A binder for this site on a PPOX class F420-dependent oxidoreductase from Pseudomonadota must cover a greasy, aromatic helical surface while accommodating the charged groups beside it. The binder here is a nanobody, numbered sequentially along its chain. Every structure and outcome described is computed, and none is measured.

Target sequence: MPEQVTWPFDPATARYVSLATYRRNGQEVRTPVWLAKFDGNYYLFSEGKAGKVKRIRANGRARLAACDLKGRIRSGWLEAQGRIVEEAELIEKVYAALRQKYRWQMKIGDFFSKISRRYHKRAIIELQVIGVA

Starting nanobody: QVQLQESGGGLVQPGGSLRLSCAASGRTGSNYGMSWFRQAPGKEREFVATAHWTTGAAFYADSVQGRFTVSRDNAKNTVYLQMNSLKPEDTAVYYCAILEIIDGQPFVGYWGQGTQVTVSS

At the start, the binder's framework and CDR2 cover the target's Trp104, Ile108, Phe111 and Phe112, while CDR3 reaches toward Trp34 and Phe45. Throughout, swapped residues are the binder's, and the residues they touch are the target's.

The first design puts tyrosine in place of Asp103 and phenylalanine in place of Pro106. The aspartate hydrogen-bonds to Ser46 and the Glu47 backbone and forms a salt bridge with Lys52; the proline lies against Trp34, Gln105, Ile108 and Gly109. The result is a poorer predicted binder. Tyr103 reaches only Thr31 and Phe106 merely grazes the target, so either loss could be responsible.

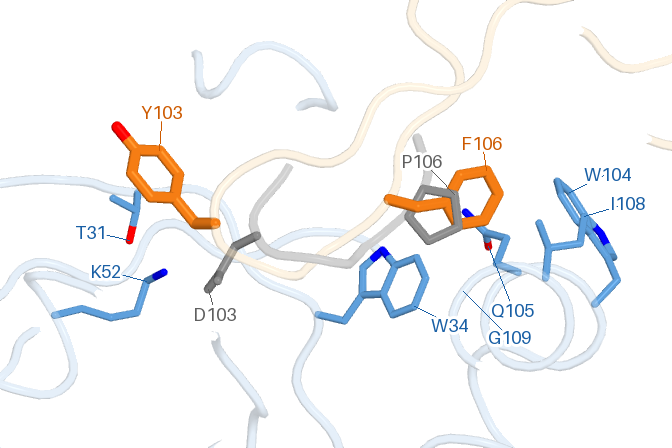
Phenylalanine for Pro106 and tyrosine for Asp103 near Trp34 and Lys52, with old side chains gray, new ones orange and target residues blue. Dashes in these pictures mark polar contacts in a single prediction; a bond that most other predictions lack is treated as absent in the text.

Tyrosine in place of Asp103 recurs with glutamine in place of Pro106 and valine in place of Ala58, which skims Phe111. This design scores below the start. Gln106 retains part of the proline's packing and Val58 adds little, while the salt bridge is again missing, a plausible shared cost.

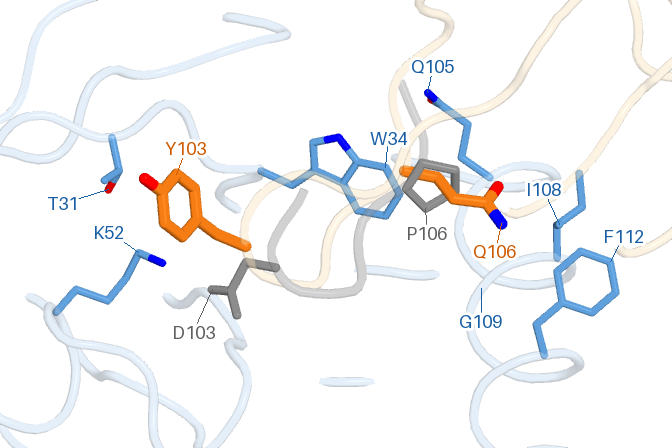
Glutamine for Pro106 and tyrosine for Asp103, with the target's Trp34, Lys52 and Ile108.

Next come tyrosine in place of Gly104, which hardly meets the target, and arginine in place of Gln105, which contacts Trp34 and Phe45 and hydrogen-bonds to their backbones. The pair is predicted to be advantageous and becomes the running best. Tyr104 lies against Phe45, Glu47, Ser113, Arg118 and Arg122, while Arg105 keeps the aromatic contacts and bonds to the Pro32 backbone. Filling the space beside the glycine probably helps, though neither swap is isolated.

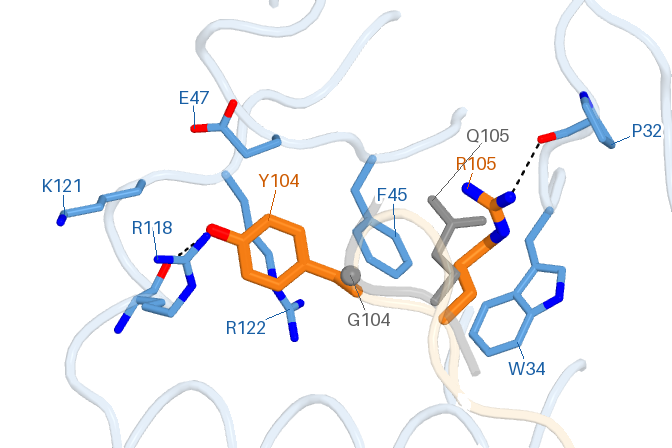
Tyrosine for Gly104 and arginine for Gln105, with the target's Pro32, Phe45, Arg118 and Arg122.

Arginine in place of Phe107 alters a residue now resting on Leu69. The swap is predicted to be damaging. Arg107 still reaches Leu69, but a charged, flexible chain is presumably a worse partner for leucine than a ring.

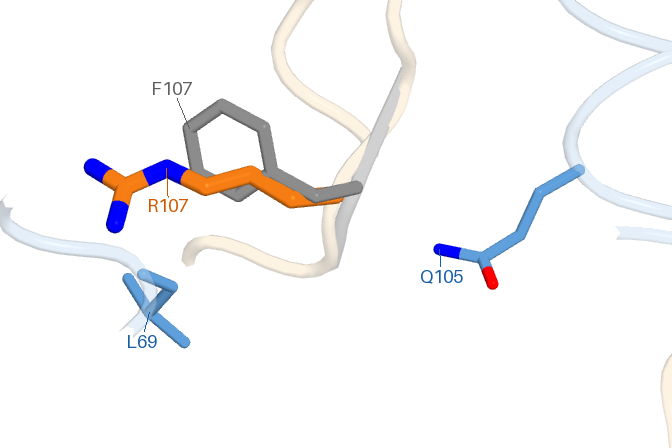
Arginine for Phe107, beside the target's Leu69.

With tyrosine in place of Phe107, at the same Leu69 contact, the design scores about level with the running best, which stands. The ring still meets the leucine, and its hydroxyl seems to matter little.

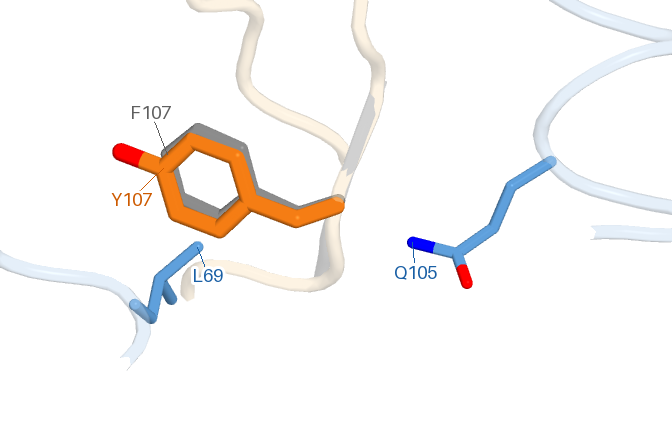
Tyrosine for Phe107, beside the target's Leu69.

Tyrosine in place of Phe59 changes a CDR2 residue spanning Lys107, Ile108, Phe111 and Phe112. The swap is predicted to be tolerated, without gain, and is not kept. Tyr59 makes the same contacts, suggesting room for a hydroxyl.

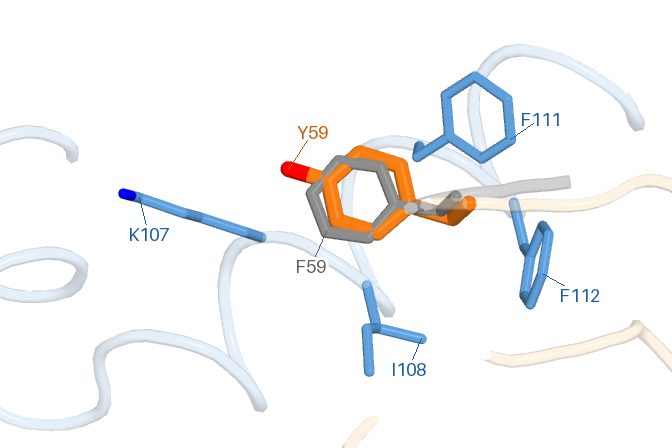
Tyrosine for Phe59, against the target's Lys107, Ile108, Phe111 and Phe112.

Methionine in place of Arg105 replaces the partner of Trp34, Phe45 and the Pro32 backbone. This design is a poorer predicted binder. Met105 keeps Trp34 and turns toward Tyr102, Gln105 and Met106, but that packing apparently cannot make up for the lost hydrogen bond.

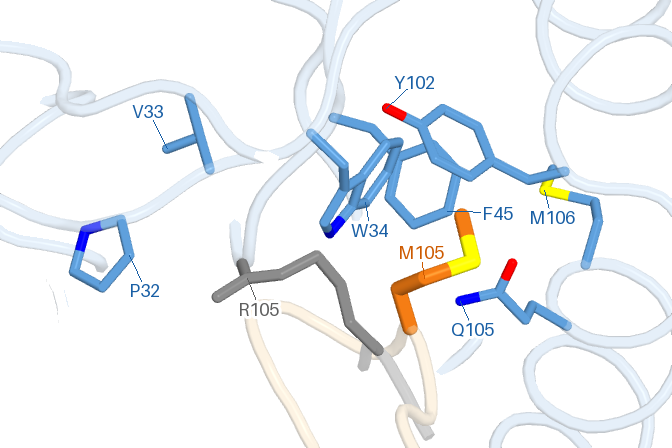
Methionine for Arg105, with the target's Pro32, Trp34, Tyr102 and Met106.

The next design has serine in place of Ala58, near Phe111; phenylalanine in place of Tyr104, which bonds to the Arg118 backbone; and threonine in place of Val108, which touches Trp104. It scores below the running best. Ser58 remains marginal, Phe104 packs well but lacks the hydrogen bond, and Thr108 lets go of the tryptophan. Either loss may contribute.

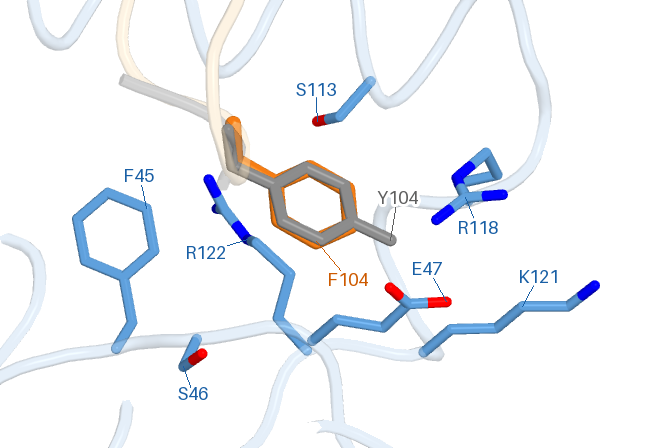
Phenylalanine for Tyr104, among the target's Phe45, Glu47, Arg118 and Arg122.

Serine in place of Asn31 changes a CDR1 residue with no lasting target contact. The design is a better predicted binder and becomes the running best. Ser31 makes no steady contact either. Small shifts elsewhere, including the binder's Ile101 returning to Phe112, do not clearly explain the gain.

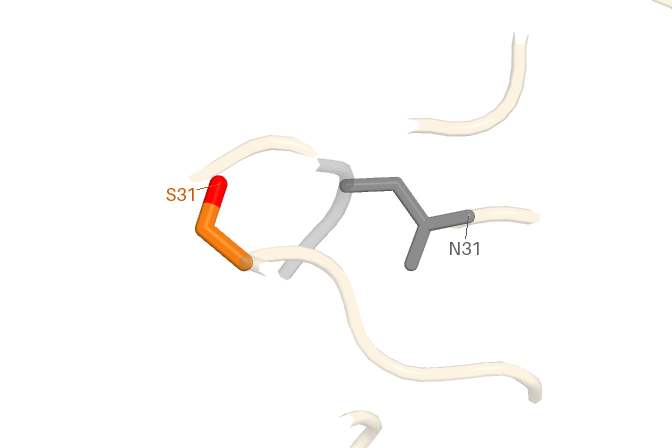
Serine for Asn31, with no target residue near enough to draw.

Three swaps follow: alanine in place of Gly33, which brushes Phe112; tyrosine in place of Phe59, on Lys107, Ile108 and Phe111; and aspartate in place of Tyr104, which bonds to Glu47 and the Arg118 backbone. The design scores above the running best and succeeds it. Ala33 settles against Phe112, Tyr59 preserves the ring's contacts, and Asp104 forms salt bridges with Arg118 and Arg122 and a hydrogen bond to Ser113. Charge pairing is a likely contributor, although the swaps share the credit.

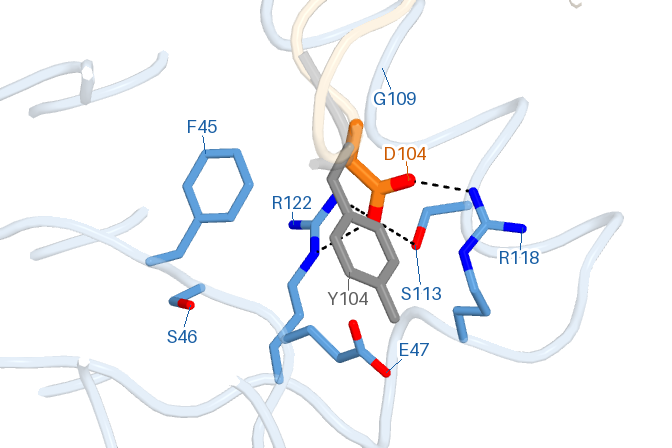
Aspartate for Tyr104, with the target's Ser113, Arg118 and Arg122.

Isoleucine in place of Arg105 and serine in place of Phe107 alter the contacts with Pro32, Trp34 and Leu69. Together they are predicted to be highly damaging. Ile105 keeps only Trp34, and Ser107 stays by Leu69 and bonds to Tyr16. That bond probably cannot repay the loss of both the Pro32 bond and the ring.

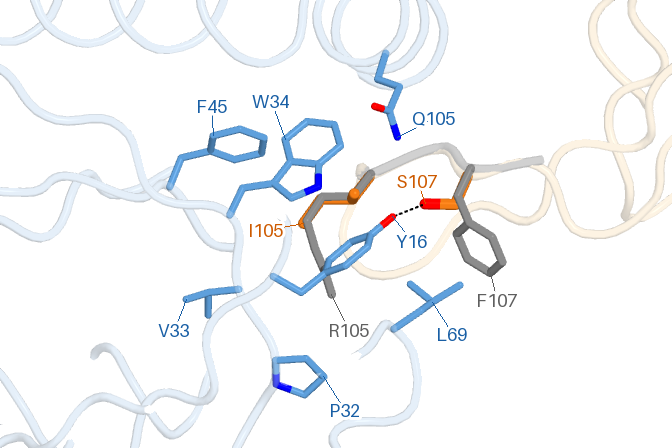
Serine for Phe107 and isoleucine for Arg105, with the target's Tyr16, Pro32, Trp34 and Leu69.

Serine in place of Asp104, the partner of Arg118 and Arg122, comes with methionine in place of both Ala58, near Phe111, and Val108, on Trp104. The design scores far below the running best. Met58 barely engages and Met108 keeps Trp104, while Ser104 bonds only to Glu47. The lost salt bridges are the likeliest cause.

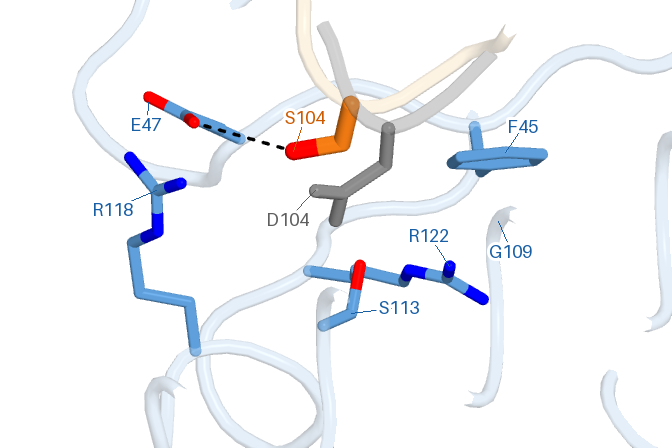
Serine for Asp104, with the target's Glu47, Arg118 and Arg122.

Leucine in place of Ala33, on Phe112, accompanies phenylalanine in place of Pro106, nestled between Trp34 and the helix. This is a much poorer predicted binder. Leu33 still touches Phe112, but Phe106 leaves Trp34 for that same residue, and the binder's Thr50, Leu99 and Ile101 lose helix contacts. The added bulk may crowd the interface.

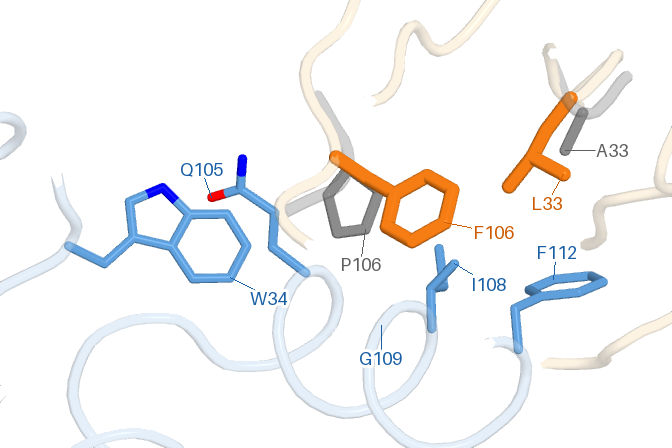
Phenylalanine for Pro106 and leucine for Ala33, with the target's Trp34, Ile108 and Phe112.

Leucine in place of Tyr59 removes the ring lying over Lys107, Ile108 and Phe111. Predicted binding is essentially unchanged, and the tyrosine stays. Leu59 covers the same residues, and the binder's Asp62 gains a salt bridge with Lys107. Nonpolar bulk seems sufficient here.

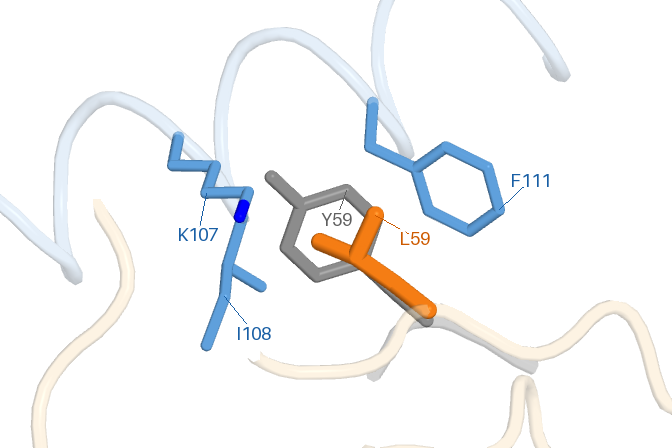
Leucine for Tyr59, against the target's Lys107, Ile108 and Phe111.

Another design puts leucine in place of both Ile101, on Phe112, and Phe107, on Leu69, with aspartate in place of Val108, on Trp104. The combination is predicted to be severely damaging. Both leucines keep their partners, whereas Asp108 gives up Trp104 and makes a backbone hydrogen bond with Tyr16. A charge at this nonpolar contact may be costly, as may the missing ring.

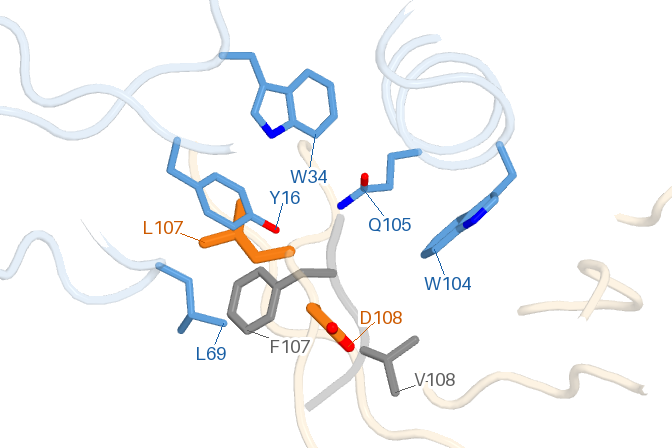
Leucine for Phe107 and aspartate for Val108, with the target's Tyr16, Leu69 and Trp104.

Phenylalanine in place of Asp104 and glutamine in place of Arg105 change the partners of Arg118, Arg122 and Pro32. The design falls far below the running best in predicted binding. Gln105 recovers its original bonds to the Trp34 and Phe45 backbones, and Phe104 packs broadly but cannot pair with the arginines. Packing alone appears a poor substitute for charge.

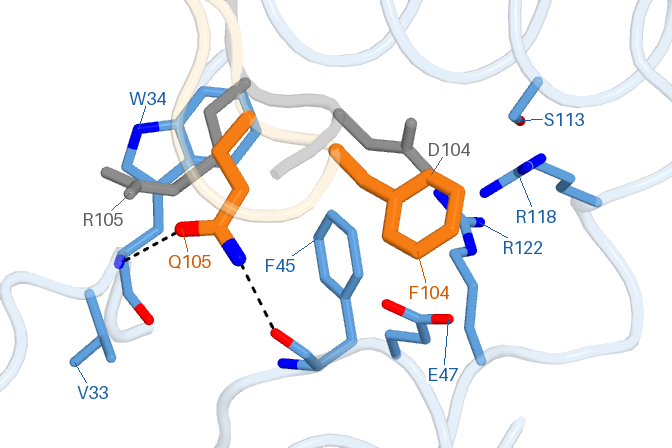
Phenylalanine for Asp104 and glutamine for Arg105, with the target's Trp34, Phe45, Arg118 and Arg122.

Aspartate in place of Tyr59, asparagine in place of Arg105 and arginine in place of Phe107 affect the contacts around Ile108, Pro32 and Leu69. The outcome is a far poorer predicted binder. Asp59 pairs with Lys107 but abandons Ile108, Asn105 loses the Pro32 bond, and Arg107 bonds to the Leu69 backbone. The new polar contacts seemingly cannot offset these losses.

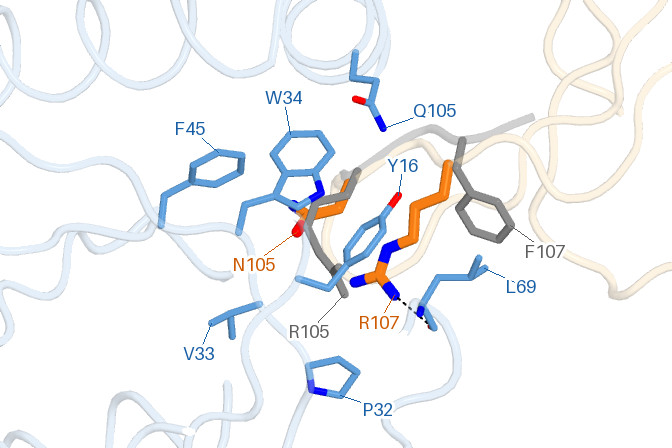
Arginine for Phe107 and asparagine for Arg105, with the target's Tyr16, Pro32, Trp34 and Leu69.

The best design overall therefore carries Ser31, Ala33, Tyr59, Asp104 and Arg105. It is a far better predicted binder than the start, with a confidently modelled interface.

Final sequence: QVQLQESGGGLVQPGGSLRLSCAASGRTGSSYAMSWFRQAPGKEREFVATAHWTTGAAYYADSVQGRFTVSRDNAKNTVYLQMNSLKPEDTAVYYCAILEIIDDRPFVGYWGQGTQVTVSS

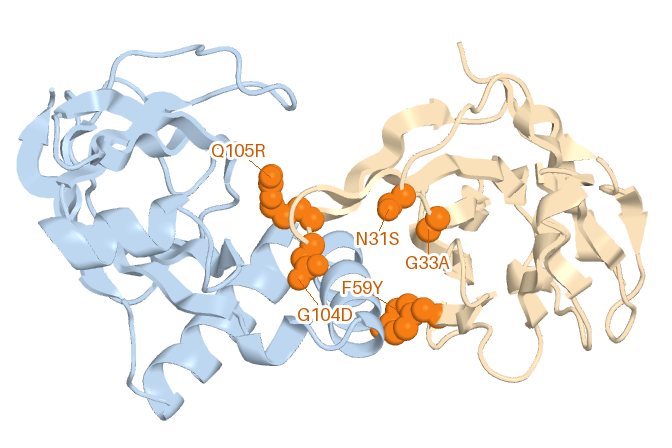
The whole final complex, with the target pale blue, the binder pale orange and side chains that differ from the start as orange spheres.

The predictions favor nonpolar cover for the target's Trp104, Ile108, Phe111 and Phe112. The binder supplies it through Phe37, Phe47, Leu99, Ile101, Val108 and CDR2, where position 59 accepts phenylalanine, tyrosine or leucine. In CDR3 they favor aspartate at 104 facing the target's Arg118 and Arg122, arginine at 105 reaching the Pro32 backbone, proline at 106 beside Trp34, and an aromatic ring at 107 on Leu69. They argue against arginine at 107 and methionine at 105. On the weaker evidence of combined swaps, they also discourage added bulk at 33 and 106, tyrosine at 103, polar side chains at 108, and giving up the negative charge at 104.